# Building a minibinder around a phenylalanine loop on a YceI-like protein

A phenylalanine sits in a loop of our target, offering an aromatic ring for a partner to surround. The target is a lipid/polyisoprenoid-binding YceI-like domain-containing protein from Pseudonocardiaceae, and the partner is a 77-residue minibinder.

Target sequence: MSDPATTTGTVEIPAEGGYRIDPEHSTISFVTRHVFGLAPVRGTFSLAEGHIEVAEPLSASSARATIPAASVDTRNAARDTTVRSAQYLDAENHPHIGFVSTGLSHGDGGWVLNGELTVRGVTRPLAVRVERASAGGGTLRLRASAEVDRYAFGITAMKGMTGRRLTMTLAVTAVRSPE

Starting binder: SEEEEEQIKKGMLALVKALDMYPDIPAPPGSKKAKYLAKSPEEKEAAAREILKKVGFTDPKIIEKIIKLFQKYYPNQ

Predicted starting complex, target first:
């Protein structure tokens, strides 16, 4: 209980400067549980763009990212159509899910990137736990996690039958920006 | 009770599986879901009861609670 030693990775400190997120080598995965927790549903989102600024001190670092709402992929086209619809993400009217960090802190469980997530036009706080970071050759690779509560964004369709909380796993590659 | 709630949840899953009534999947023409949604209210209830009995639910109070909860999500319209 006091020492969650598994999966806790090493966080290497990258060189100061700007890093551009590489969408082709970055993945956002999620899992939620439908039917009162009895039916897992897994899927992904893509990253359209993003930027990480590594600062000194490291706690002054920042990040932002844009995620196309329409990029949801549960490997089921009919489900994906429903998830994009007005009852859920409303991707036609809200095509971009956005994250803008507000602070980076180090605590008991490691590094936490706090920020604001915007989904369906609603902005709420989100804590992103950085579990691994490696840096080398101008490349930054991160693994992080977060929990998203869709009700906080007003996405309340089919309570109980559609999962409320999504566990997000992020695998992010970012390349040092020349300018 | 907690045991009763668990039975009701399992009954809901049984109906969803048997009828393809997944909440986030549309009902295209010809699908199991579409065929179920086209039934009369009496036929819908009879189909749900038959499924529940087939998978092993025997307690009438539990069956009624499952049916009532299912109809909350998929009304007989």
């Amino acid at each position: 209980m006091s020492d969650p030693a598994t999966t806790t990775g090493t966080v290497e400190i990258p060189a100061e400067g700007g890093y551009r997120i590489d969408p082709e080598h970055s993945t956002i995965s999620f899992v939620t549980r439908h039917v009162f927790g009895l039916a897992p549903v897994r899927g992904t989102f893509s990253l359209a763009e993003g930027h990480i600024e590594v600062a000194e001190p490291l706690s002054a670092s920042s990040a932002r990212a844009t995620i196309p709402a329409a990029s949801v992929d549960t490997r089921n086209a009919a489900r994906d159509t429903t998830v994009r619809s007005a009852q859920y993400l409303d991707a036609e009217n809200h095509p971009h899910i956005g994250f803008v960090s507000t602070g980076l802190s180090h605590g008991d469980g490691g590094w936490v990137l706090n920020g604001e997530l915007t989904v369906r036009g609603v902005t709420r706080p989100l804590a992103v736990r950085v579990e691994r970071a490696s840096a080398g050759g101008g490349t930054l690779r991160l693994r992080a996690s977060a929990e998203v509560d869709r009700y906080a964004f007003g996405i309340t369709a089919m309570k109980g039958m559609t999962g409320r909380r999504l566990t997000m796993t992020l695998a992010v590659t970012a390349v040092r920006s020349p300018e | 009770s907690e045991e009763e709630e668990e039975q009701i949840k399992k009954g809901m899953l049984a109906l969803v599986k048997a009828l393809d009534m997944y909440p986030d999947i549309p009902a295209p023409p010809g699908s199991k879901k579409a065929k179920y949604l086209a039934k009369s209210p009496e036929e819908k209830e009879a189909a749900a009861r038959e499924i529940l009995k087939k998978v092993g639910f025997t307690d009438p109070k539990i069956i009624e609670k499952i049916i009532k909860l299912f109809q909350k999500y998929y009304p007989n319209q």

That phenylalanine is the target's F36. The site also includes H34, V35 and L38 beside it, a second loop bearing M158 and M161, and a helix bearing A78, R79 and T82. Every structure and outcome here comes from computer prediction, with nothing measured at the bench.

Each mutant is compared with the parent, the best design so far. Swapped residues always belong to the binder, and the residues they touch belong to the target.

## M12->F

M12, in the binder's first helix, lies against F36 and M161. What does an aromatic ring do here? The mutant is inferior by the score, and no reliable pose emerges. A rigid ring may fit less easily than flexible methionine.

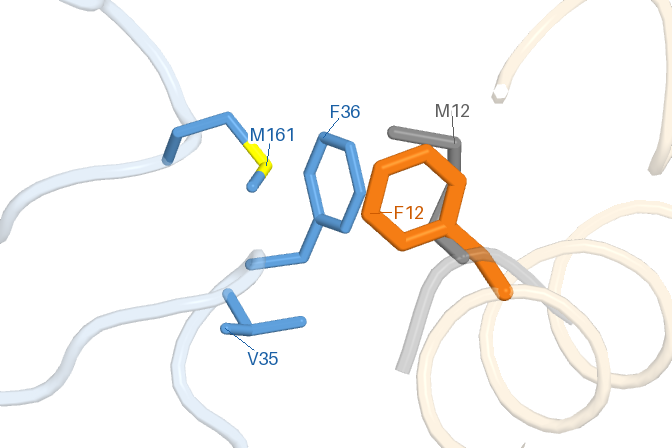
M12->F near the target's V35, F36 and M161, with the old side chain gray, the new one orange and target residues blue. Here and below, any dashes link polar atoms that lie close in one sampled model; the text goes by what most predictions agree on, which may be fewer bonds.

## I25->L and Y73->A

I25, in a loop, rests on R79. Y73, in helix 4, touches F36, M158, K159 and M161 and hydrogen-bonds to the K159 backbone. How do leucine and alanine compare? Expected affinity falls sharply, and the binder's placement becomes uncertain. Losing the tyrosine is the likelier cause, though the swaps come together.

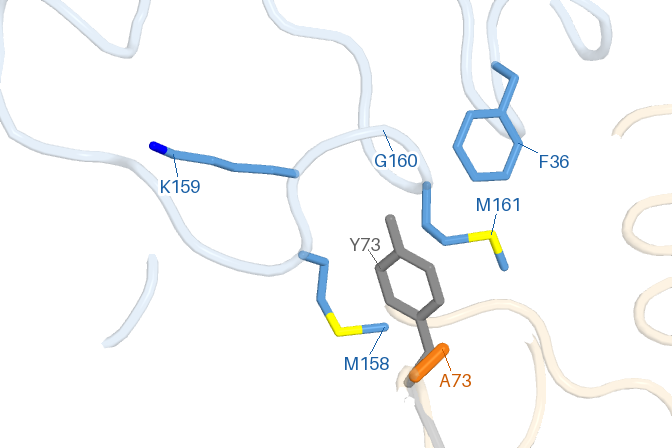
Y73->A laid on the parent's pose, near the target's F36 and M158 to M161.

## P28->Q

The loop residue P28 has no steady partner on the target. What happens with glutamine? This mutant is far superior by the score and becomes the parent. Q28 only grazes A78, too little to explain the gain. Removing proline's backbone constraint may let the loop settle better.

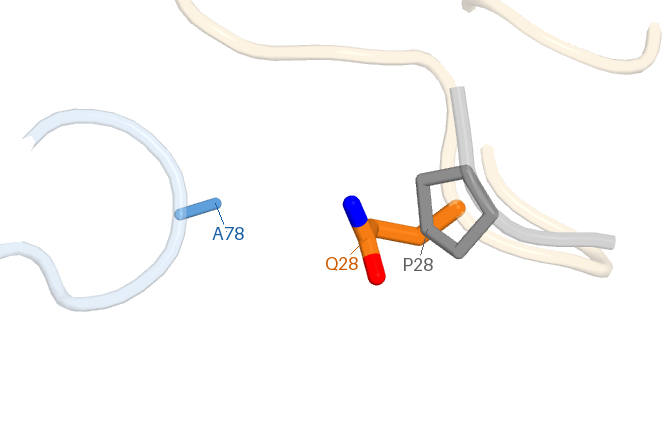
P28->Q near the target's A78.

## K10->I, V16->L, P23->F and D24->T

In helix 1, K10 brushes L38 and V16 meets V35. In the loop, P23 touches M158 and M161, while D24 forms a salt bridge with R79 and hydrogen bonds with H34 and, through backbone, T82. What does a greasier set bring? It is expected to reduce affinity greatly, and yields no dependable complex. Threonine cannot make the salt bridge, but any of the four swaps could contribute.

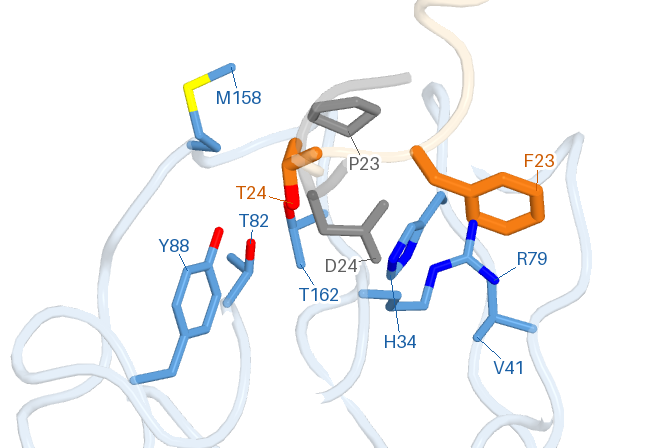
P23->F and D24->T laid on the parent's pose, near the target's H34, R79, T82 and M158.

## M12->I

How does isoleucine serve where M12 meets F36 and M161? By the score, it is inferior. I12 reaches the same two partners, so the difference probably lies in shape: a branched side chain adapts less readily than methionine.

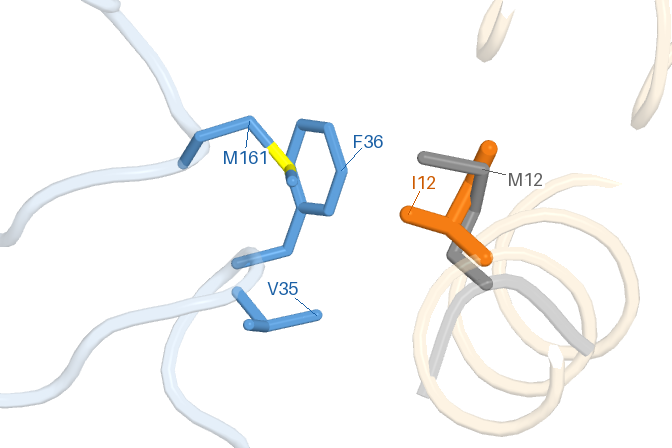
M12->I near the target's V35, F36 and M161.

## G11->A, D24->P, K68->R and Y73->I

G11 and K68, both helical, make no lasting target contact, whereas D24 pairs with R79 and Y73 bridges F36 and the methionine loop. What comes of changing all four? The mutant is much inferior by the score, with no trustworthy pose. Proline and isoleucine lack the old polar groups, a plausible cause that this combination cannot isolate.

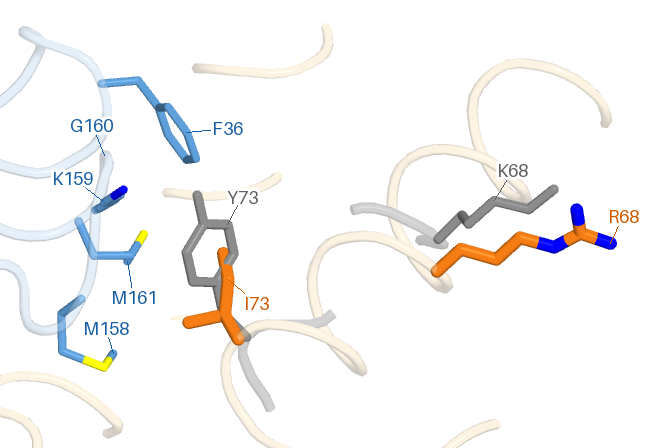
Y73->I and K68->R, with the target's F36 and M158 to M161.

## P26->W

P26 sits in the binder's loop against A78. What does a much larger side chain do there? The swap is expected to reduce affinity. W26 keeps A78 and adds T81, so extra contact alone is not enough. Proline may help shape this stretch of loop.

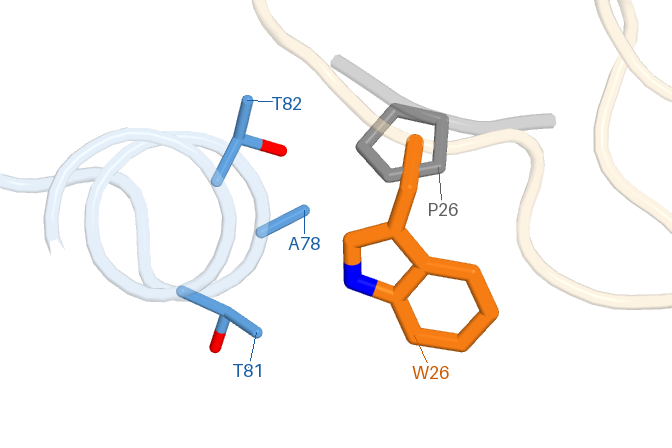
P26->W near the target's A78, T81 and T82.

## Y73->G

Y73 touches F36, M158 and M161 and bonds to the K159 backbone. What if its side chain goes altogether? Predicted affinity drops steeply, and no clear binding mode remains. Glycine offers neither ring nor hydroxyl, and may also loosen the helix.

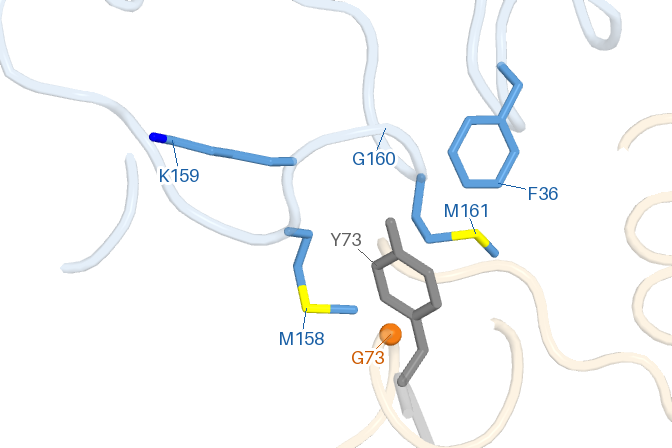
Y73->G near the target's F36 and M158 to M161.

## L13->R

L13, in helix 1, nestles against V35 and L38. How does a long, charged side chain fare? It is far inferior by the score. R13 keeps both partners and hydrogen-bonds to the F36 backbone. Elsewhere, the binder's V16 gains M161 and its Y22 gains V35 and A39, but its I25 leaves R79 and its L69 leaves F36. A charge on this nonpolar patch seems to shift the fit unfavorably.

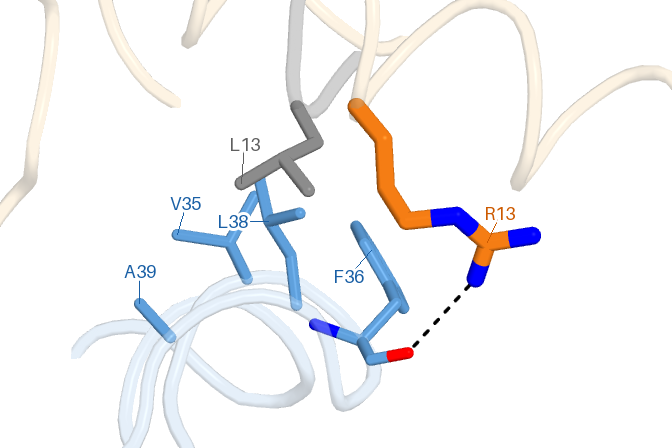
L13->R near the target's V35, F36, L38 and A39.

## M12->L, L13->K, P23->V and Y74->F

M12 and L13 cover V35, F36 and L38, while M12, P23 and the loop residue Y74 all reach M161. What follows when all four change? A large loss of affinity is expected, and the model cannot place the binder with confidence. Lysine repeats the positive charge tried at position 13, though the blame may be shared.

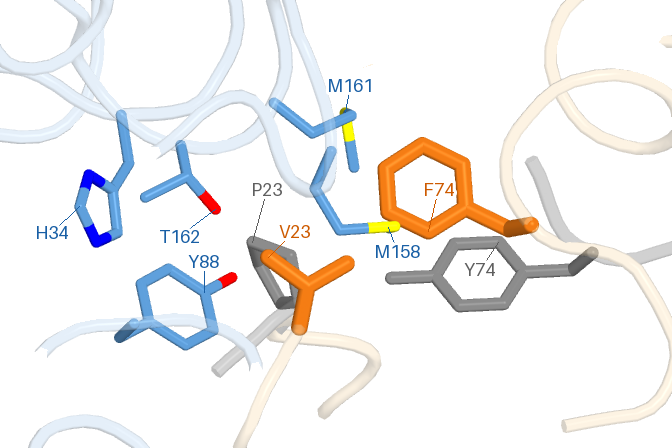
P23->V and Y74->F laid on the parent's pose, near the target's M158, M161 and T162.

## K9->F and Y74->F

K9, in helix 1, leans on F36, and Y74 on M161. How do two phenylalanines compare? The score rates this mutant far inferior, and its pose is unresolved. Lysine's slender chain may suit F36 better than a ring, or the tyrosine hydroxyl may matter. The pair cannot tell us which.

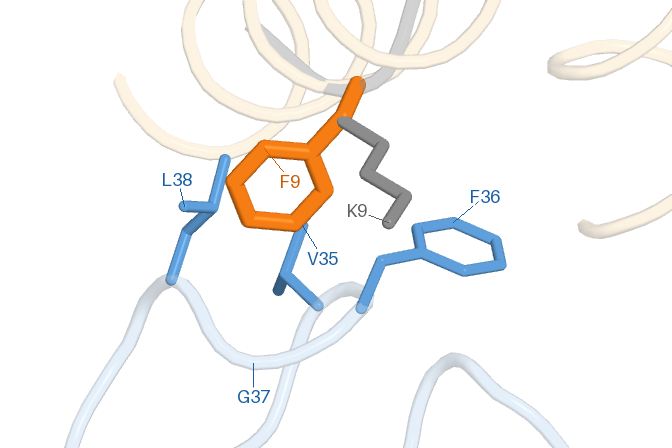
K9->F laid on the parent's pose, near the target's V35 to L38.

## Y73->L

Y73 contacts F36 and both methionines, and bonds to the K159 backbone. Is leucine an equivalent? The swap is expected to reduce affinity severely, with no convincing pose. Taken with glycine, this suggests that the position needs tyrosine's reach, ring or hydroxyl, beyond simple hydrophobicity.

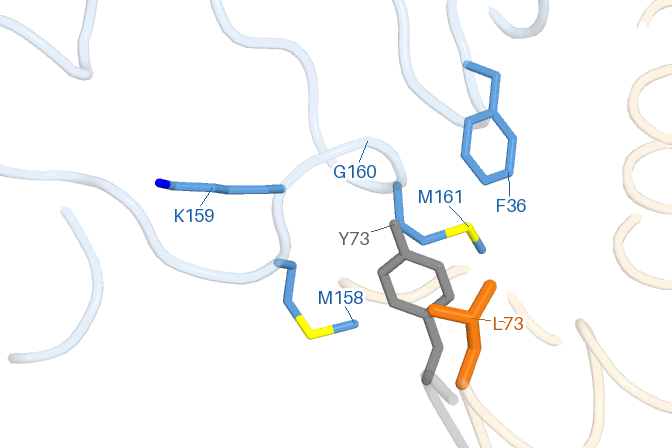
Y73->L near the target's F36 and M158 to M161.

## D24->S and Y74->I

D24 engages H34, R79 and T82, and Y74 touches M161. What do smaller side chains make of these jobs? The result is much inferior by the score and lacks a reliable pose. Serine can hydrogen-bond but has no charge for R79, and the missing ring at 74 may also count.

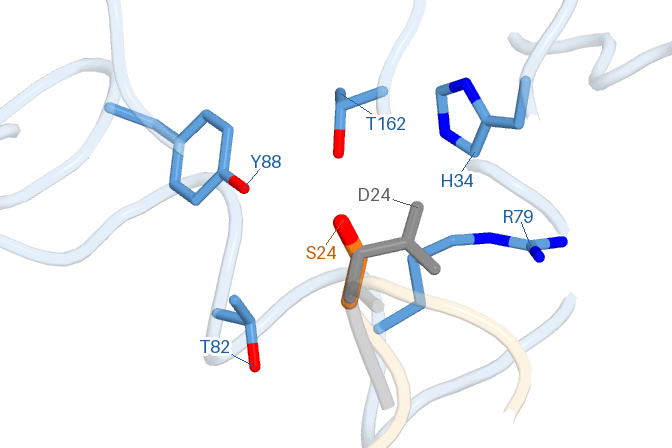
D24->S near the target's H34, R79 and T82.

## M12->F with Q28 in place

M12 still lies on F36 and M161. How does phenylalanine do in the current parent? Here it is expected to reduce affinity greatly. F12 keeps both partners and adds V35, while the binder's P23 and D24 gain T162 and P23 loses M158. The ring's bulk may push the neighboring loop out of position.

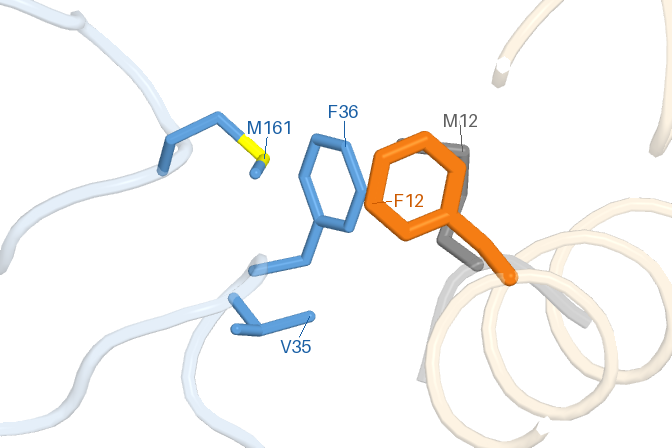
M12->F near the target's V35, F36 and M161.

## M12->Q, M21->Y, D24->N and I25->T

M12 meets F36 and M161, the loop residue M21 skims M161, and D24 and I25 both contact R79. What about neutral polar groups throughout? The score finds them far inferior, and no settled complex appears. Lost nonpolar packing and a lost salt bridge are both candidate reasons.

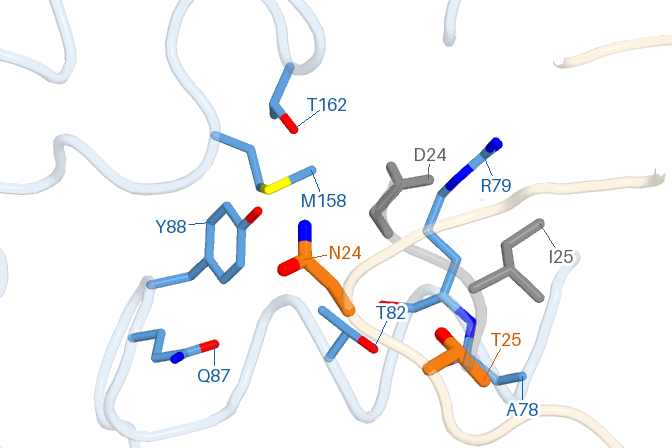
D24->N and I25->T laid on the parent's pose, near the target's A78, R79 and T82.

## K9->L, L13->P, V16->D and P26->Q

Along helix 1, K9 touches F36, L13 touches V35 and L38, and V16 touches V35. P26 rests on A78. Where do these swaps lead? Predicted affinity is greatly reduced, and the pose is in doubt. Proline may break the helix, and aspartate would face nonpolar V35, but neither is tested alone.

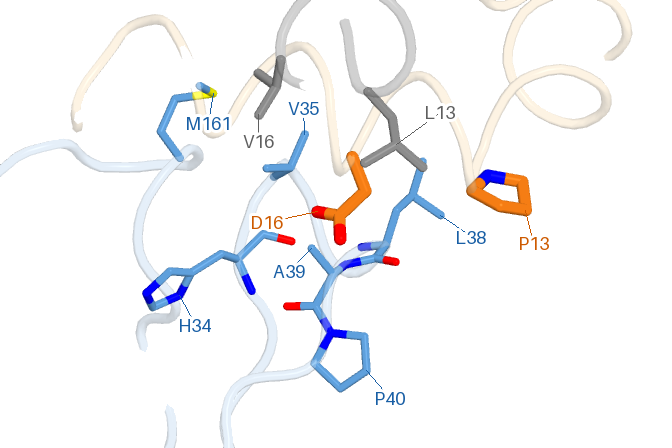
V16->D and L13->P laid on the parent's pose, near the target's V35, L38 and A39.

## E6->L and Y22->E

Neither E6 in helix 1 nor Y22 in the loop holds a steady target contact. What do leucine and glutamate bring? Together they are expected to enhance affinity, and this mutant becomes the parent. L6 stays clear of the target, while E22 forms a salt bridge with R79. The binder's P23 trades M158 for H34 and T162, its D24 gains T162, and its P26 leaves A78. Giving position 22 a partner may help, although L6 could act indirectly.

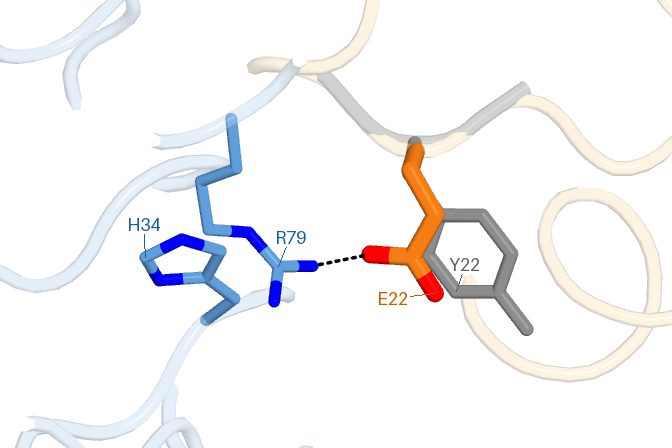
Y22->E near the target's H34 and R79.

## E22->W, I51->V, V55->A and Q77->N

E22 now pairs with R79, while I51 and V55 in helix 3 and Q77 at the chain's end have no steady target partner. How does this set compare? It is superior by the score, and all four swaps are kept. W22 gives up the salt bridge and lies against V35 and A39, and the other three still make no steady contact. The binder's P23 returns from H34 to M158, and its P26 regains A78. Nonpolar packing may outweigh the lost charge pair, though W22 cannot be credited alone.

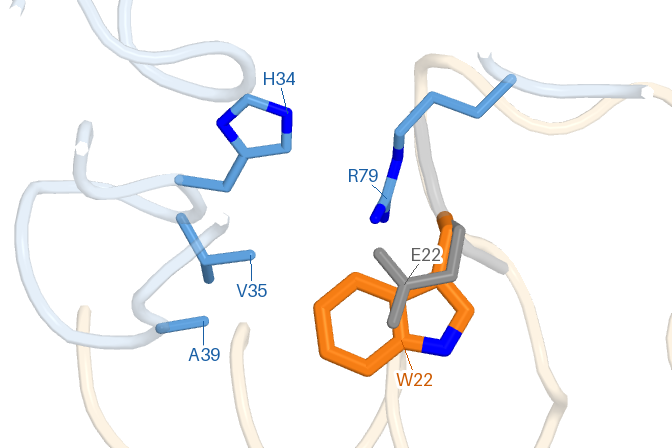
E22->W near the target's H34, V35, A39 and R79.

## What the target wants from a binder

That mutant is the best overall, far superior to the start by the score and with a confidently predicted interface. It carries E6->L, Y22->W, P28->Q, I51->V, V55->A and Q77->N.

Final binder: SEEEELQIKKGMLALVKALDMWPDIPAQPGSKKAKYLAKSPEEKEAAAREVLKKAGFTDPKIIEKIIKLFQKYYPNN

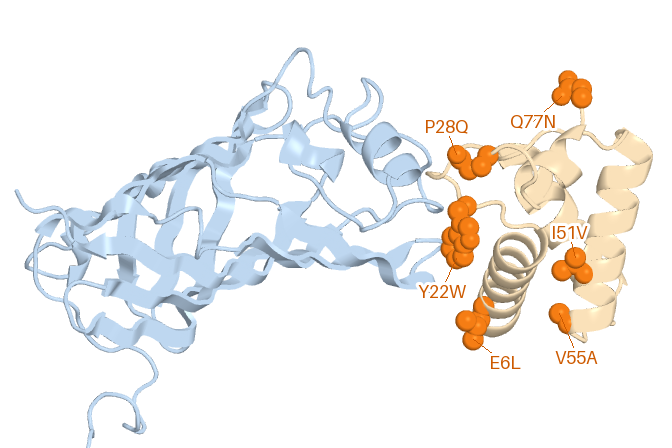
The final complex, with the target pale blue, the binder pale orange and side chains that differ from the start as orange spheres.

The predictions favor enclosing the target's F36 with the binder's K9, M12, L69 and Y73. The firmest preferences are flexible methionine at 12, nonpolar leucine at 13 against the target's V35 and L38, and tyrosine at 73, which spans both target loops and bonds to the K159 backbone.

In the binder's long loop, they favor tryptophan at 22 on the target's V35 and A39, proline at 26 on A78, and glutamine over proline at 28. An acidic D24 facing the target's R79 and H34 also looks worth keeping, as do the nonpolar contacts of V16, P23, I25 and Y74, though these positions, like 9 and 22, change only alongside others.

They disfavor ringed or branched side chains at 12, positive charge at 13, tryptophan at 26, and small or aliphatic replacements at 73. Several mutants add contacts yet lose predicted affinity, so a new contact is worth judging by what it displaces.